The target was a sigma factor from Paenibacillus, or possibly one domain of it.

Target sequence: MITTNVSSFNPDTLNHIFNFILRGVNEEDREDVKQDSIVQILTAIHKGNIKKDISTFSHTVIKRSVVDYYT

Starting nanobody, numbered sequentially along the chain: QVQLVESGGGLVQAGDSLRLSCAASGRTSSIKLMAWFRQAPGKEREFVAAILTSGDLTYYADSVRGRFTISKDNAKNTVNLRMNSLKSEDTAIYYCAAGRDLYAIFYNRAEEYDYWGQGTQVTVSS

A model of the two together, with the target as the first chain:
Amino acid sequence: MITTNVSSFNPDTLNHIFNFILRGVNEEDREDVKQDSIVQILTAIHKGNIKKDISTFSHTVIKRSVVDYYT
Amino acid sequence: QVQLVESGGGLVQAGDSLRLSCAASGRTSSIKLMAWFRQAPGKEREFVAAILTSGDLTYYADSVRGRFTISKDNAKNTVNLRMNSLKSEDTAIYYCAAGRDLYAIFYNRAEEYDYWGQGTQVTVSS
């Protein structure tokens, strides 16, 4: 089933994680990394792959997106 | 500098189907998602459906889930809304919207979208 319920994500919490992690990313790249991260988060919600705490999951995805962007 | 043009609205009877289209033109490469909103008389614009321009992810308001289908044609920069099993409650002006920030999907609010069409009227009689 395609999940359409993104309401379990608190946008303010997600914003906080982005602000924390992306401070280490070149300013001109931050928006692209953010958008890449959101695609991955939405894909995981769709697939039902979020097994643990949403904050921990989001942190992991955003850190991975930074690494992937620069490799 | 994106223009959105809706088409396909009209008068139909309850139970009928209708297909809306939205054509995007201009600097469309920055668009990350497209959406349909609707506004009934005396109400605020409400989210109906959205689709990401990359990938195939779609999102629906609970009131239309299972009846409406959003789809896209990236080559033509168009988004379609197929509306089945229409009800009188679906009567509204339907607006196409486009956003440059995928964050919009977490809010489902009109304020999060950057570009808007003029709207197309859908009227469902019983």

No binder described here was made or assayed; all structures and binding effects are computed predictions.

With binder isoleucine 105 changed to aspartate, predicted binding appeared greatly diminished. The isoleucine, in CDR3, had rested against target Leu42, whereas the mutant could not be placed reliably on the target. A charged group was probably poorly suited to this hydrophobic contact.

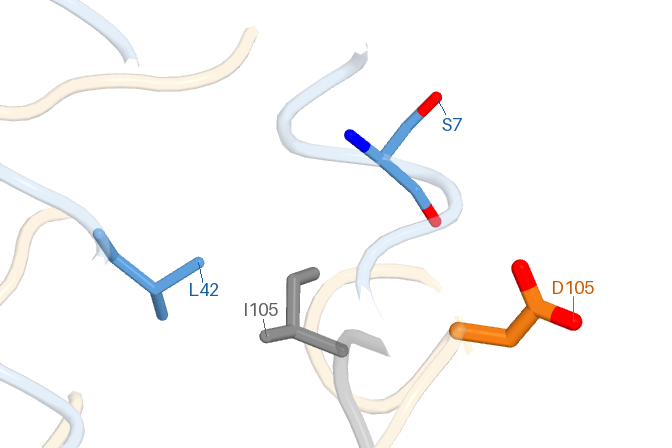
Isoleucine 105 to aspartate near target Ser7 and Leu42, with the old side chain gray, the new one orange and target residues blue. Dashes in these pictures mark polar contacts in a single prediction; the description keeps to bonds found in a majority of the models.

Our model suggested that changing isoleucine 105 to tryptophan severely hindered recognition. Again, no dependable binding geometry emerged. Tryptophan is hydrophobic, but its rings may have been too bulky for the space beside target Leu42.

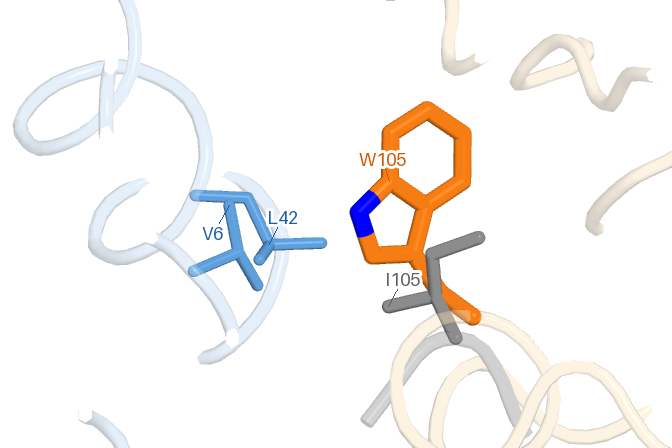
Isoleucine 105 to tryptophan, with target Val6 and Leu42.

When leucine 57 to phenylalanine was modeled, the complex was stabilized. This CDR2 residue kept its contact with target Leu42 and exchanged His46 for Val6 and Ile45, suggesting that the broader ring covered more nonpolar surface. This mutant became the parent.

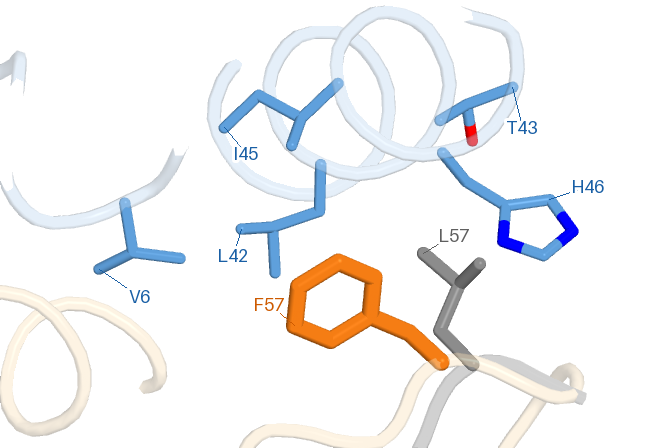
Leucine 57 to phenylalanine, with target Val6, Leu42, Ile45 and His46.

Combining phenylalanine 57 to leucine with glycine 99 to aspartate was predicted to be a major setback. The restored leucine gave up target Val6 and Ile45 and returned to His46. Neither residue at CDR3 position 99 touched the target consistently, so any effect there may have acted through loop shape.

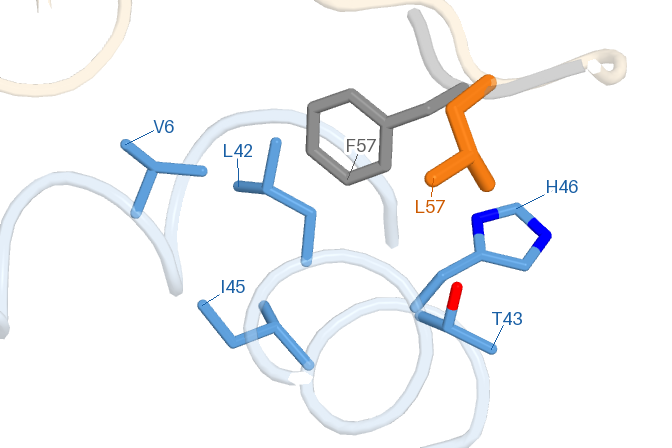
Phenylalanine 57 to leucine, with target Val6, Leu42, Ile45 and His46.

In the presence of aspartate 101 to glutamine, modeled binding was much weaker. The CDR3 aspartate had hydrogen-bonded to target Gln35, despite lying near the similarly charged Glu31, while glutamine only grazed Gln35. The binder also shifted: its Tyr103 lost target Pro11, its Phe57 traded Val6 for His46, and its Tyr59 reached Leu42 and Ile45. The lost hydrogen bond may have helped anchor the loop.

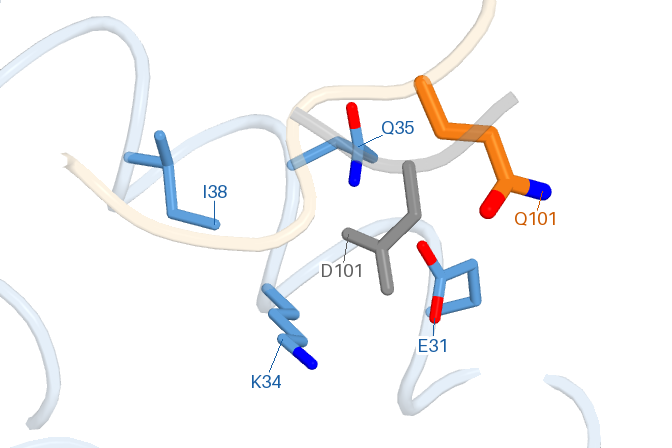
Aspartate 101 to glutamine, with target Glu31, Lys34 and Gln35.

The model indicated that tyrosine 59 to lysine strongly hindered recognition. Both side chains at this CDR2 position lay against target Val6, so the contacts did not explain the loss. A flexible, charged chain may have covered the valine less well than a ring.

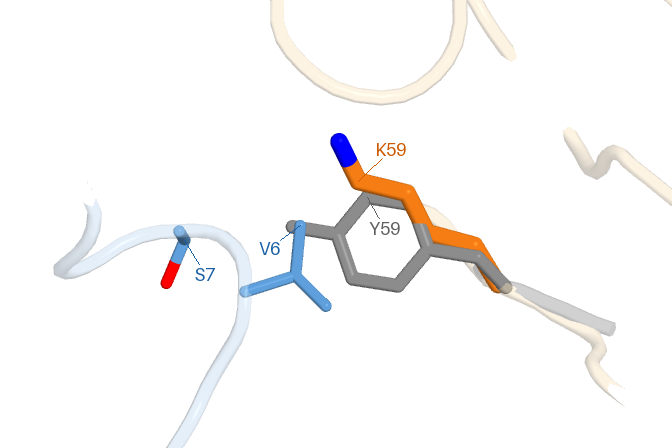
Tyrosine 59 to lysine, with target Val6 and Ser7.

When aspartate 101 to threonine was modeled, the complex was markedly destabilized. The hydrogen bond to target Gln35 again dwindled to a marginal contact. Binder Leu102 gained packing against Gln35, but binder Tyr103 lost its packing against Pro11. With both neutral replacements, any relief of repulsion from target Glu31 seemed insufficient compensation.

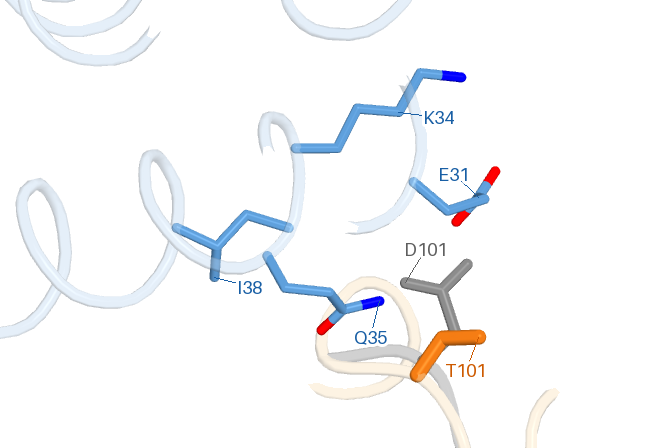
Aspartate 101 to threonine, with target Glu31, Lys34 and Gln35.

Tyrosine 103 to glutamine was predicted to make little difference, and the parent was retained. The CDR3 tyrosine had hydrogen-bonded to the backbone of target Pro11 and Asn15 and nestled among those residues, Leu14, Phe18, Lys34 and Ile38. Glutamine packed only against Ile38, but its hydrogen bonds to Asn15 and Lys34 may have offset the loss.

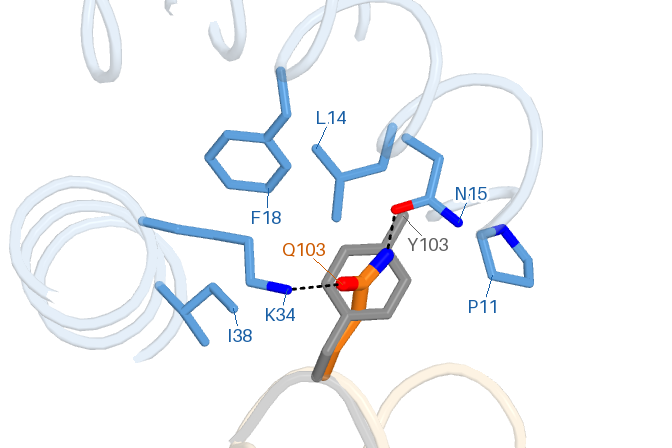
Tyrosine 103 to glutamine, with target Asn15, Phe18, Lys34 and Ile38.

With aspartate 101 to arginine and tyrosine 107 to leucine together, predicted binding fell sharply. The parent's aspartate had engaged target Gln35, and its CDR3 tyrosine target Pro11, but the mutant's placement was uncertain. Arginine might have been repelled by target Lys34, although the two effects could not be separated.

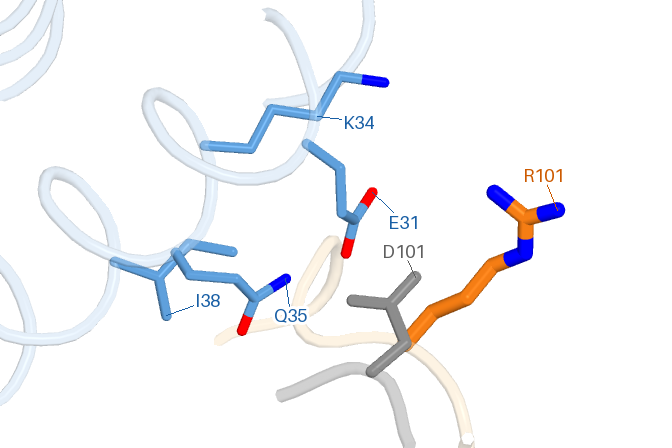
Aspartate 101 to arginine, with target Glu31, Lys34 and Gln35.

Our model suggested that isoleucine 105 to threonine greatly impaired recognition. No reliable complex was obtained, even though threonine shares isoleucine's branching. Together with aspartate and tryptophan, this implied that the contact with target Leu42 required both nonpolar character and moderate size.

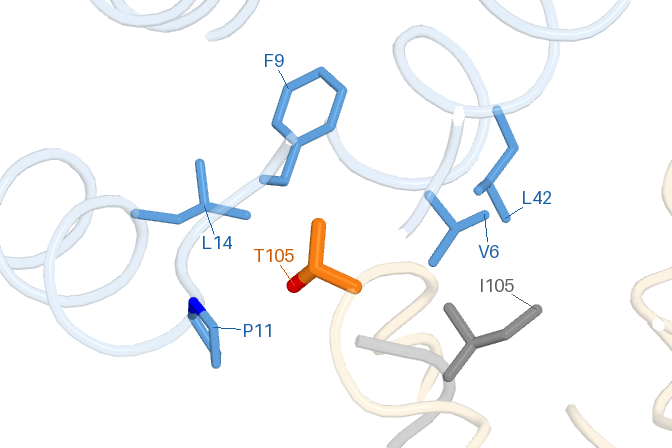
Isoleucine 105 to threonine, overlaid on the parent's pose, with target Val6, Phe9 and Leu42.

When aspartate 101 to tyrosine and leucine 102 to glycine were modeled together, the complex was severely destabilized and its geometry became uncertain. In the parent, the aspartate and the leucine's backbone had both hydrogen-bonded to target Gln35, and the leucine's side chain had met Ile38. Added bulk, lost packing or a looser CDR3 could each have contributed.

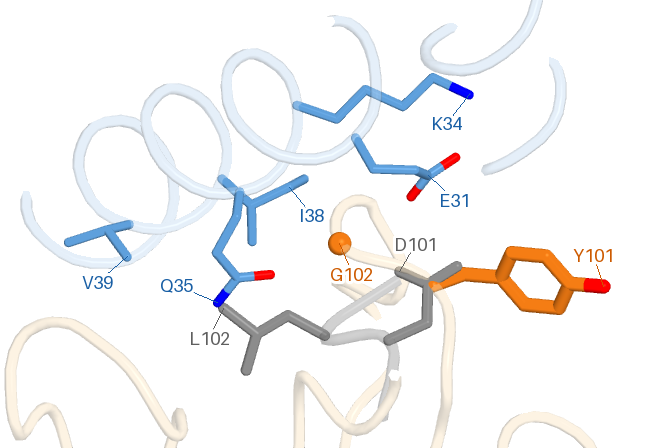
Aspartate 101 to tyrosine and leucine 102 to glycine, with target Lys34, Gln35 and Ile38.

Pairing leucine 52 to isoleucine with tyrosine 107 to arginine was a predicted improvement. The CDR2 isoleucine preserved contact with target Leu42, while arginine stayed against Pro11 and added a salt bridge to Asp12. Binder Phe106 gained target Ile41, although binder Tyr103 lost Leu14, Phe18 and its hydrogen bond to Asn15. Neither replacement could be credited alone, and both entered the new parent.

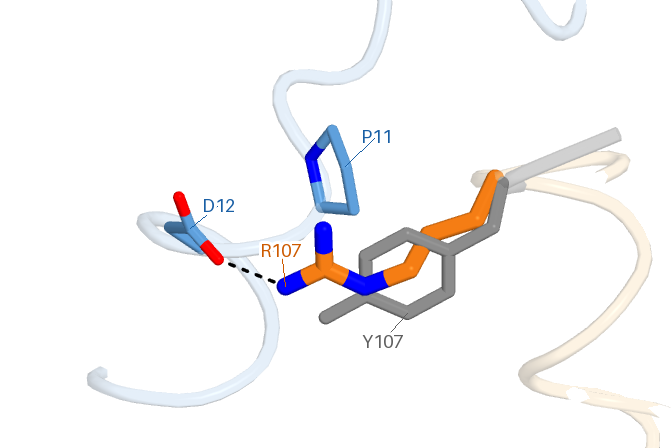
Tyrosine 107 to arginine, with target Pro11 and Asp12.

In the presence of tyrosine 59 to isoleucine, predicted binding was diminished. Contact with target Val6 persisted, as it had with lysine, leaving the cause unclear. Both results were consistent with a preference for a flat aromatic side chain.

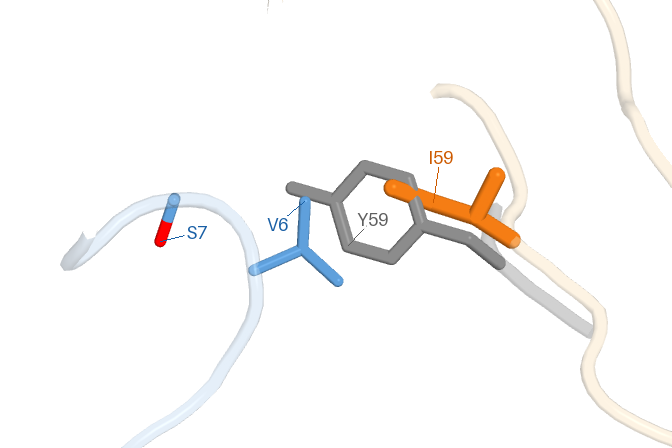
Tyrosine 59 to isoleucine, with target Val6 and Ser7.

The model indicated that tyrosine 103 to phenylalanine enhanced recognition. Removing the hydroxyl sacrificed the hydrogen bond to the backbone of target Pro11, but the ring kept Pro11, Asn15 and Lys34 and added Leu14, Phe18 and Ile38. Binder Tyr59 also reached target Asn5. Given the glutamine result, this site seemed to accept hydrogen bonding but reward fuller nonpolar packing. The mutant became the parent.

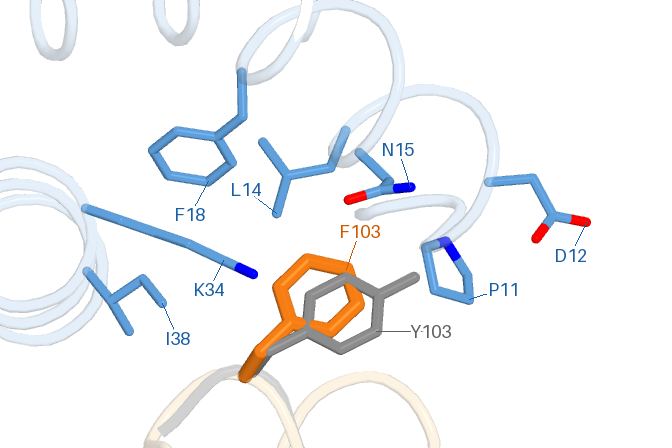
Tyrosine 103 to phenylalanine, with target Pro11, Leu14, Phe18 and Ile38.

When arginine 107 to valine was modeled, the stability of the complex was essentially unaffected. Valine maintained contact with target Pro11 without the salt bridge to Asp12, suggesting that the charge pair was dispensable. Arginine was retained.

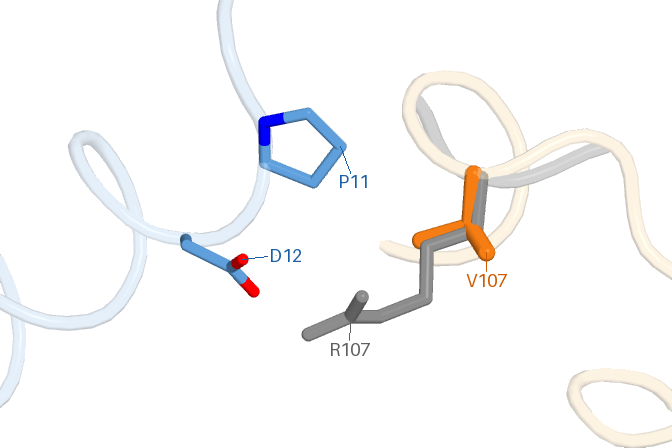
Arginine 107 to valine, with target Pro11 and Asp12.

Glycine 55 to proline was likely a wash for predicted binding, and was not adopted. The CDR2 glycine had made no lasting contact, and proline merely brushed target Val39 and Thr43. Binder Phe57 moved from target Val6 and Ile45 to Thr43 and His46, binder Ile52 lost Leu42, and binder Ile105 gained Val6. These changes may have balanced out.

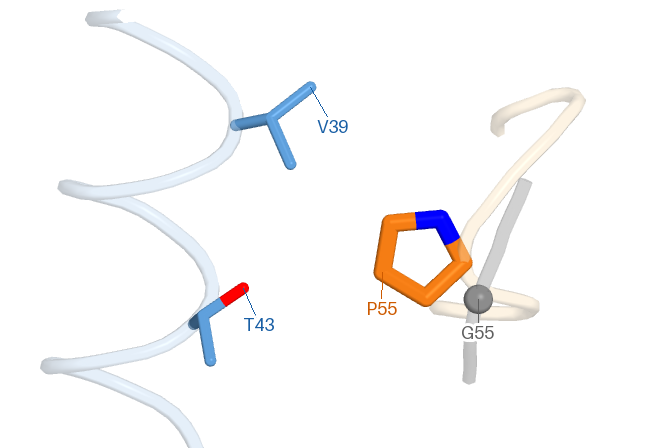
Glycine 55 to proline, with target Val39 and Thr43.

The best design therefore carried leucine 52 to isoleucine, leucine 57 to phenylalanine, tyrosine 103 to phenylalanine and tyrosine 107 to arginine. Its interface was modeled with confidence, and its predicted binding was far better than that of the starting nanobody.

Final sequence: QVQLVESGGGLVQAGDSLRLSCAASGRTSSIKLMAWFRQAPGKEREFVAAIITSGDFTYYADSVRGRFTISKDNAKNTVNLRMNSLKSEDTAIYYCAAGRDLFAIFRNRAEEYDYWGQGTQVTVSS

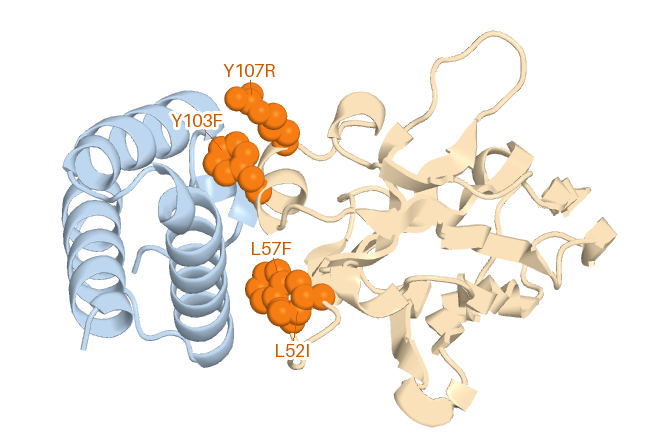
The whole final complex, with the target pale blue, the binder pale orange and side chains differing from the start as orange spheres.

Overall, the predictions favored close coverage of the target's hydrophobic surface. In CDR2, this meant phenylalanine at 57 against target Val6, Leu42 and Ile45, tyrosine at 59 against Val6, and an aliphatic residue at 52 against Leu42. In CDR3, it meant phenylalanine at 103 among target Leu14, Phe18 and Ile38, and isoleucine at 105 against Leu42. Binder Phe106, never varied, spanned target Val6, Phe9, Leu14, Ile38 and Ile41.

The favored polar anchor was binder Asp101, which in the best design hydrogen-bonded to target Gln35 and formed a salt bridge with Lys34, alongside binder Leu102 on Gln35 and Ile38. Position 107 was more permissive, accepting arginine or valine against target Pro11. The predictions argued against replacing binder Asp101, removing the ring at 59, or introducing charge, polarity or much greater bulk at 105.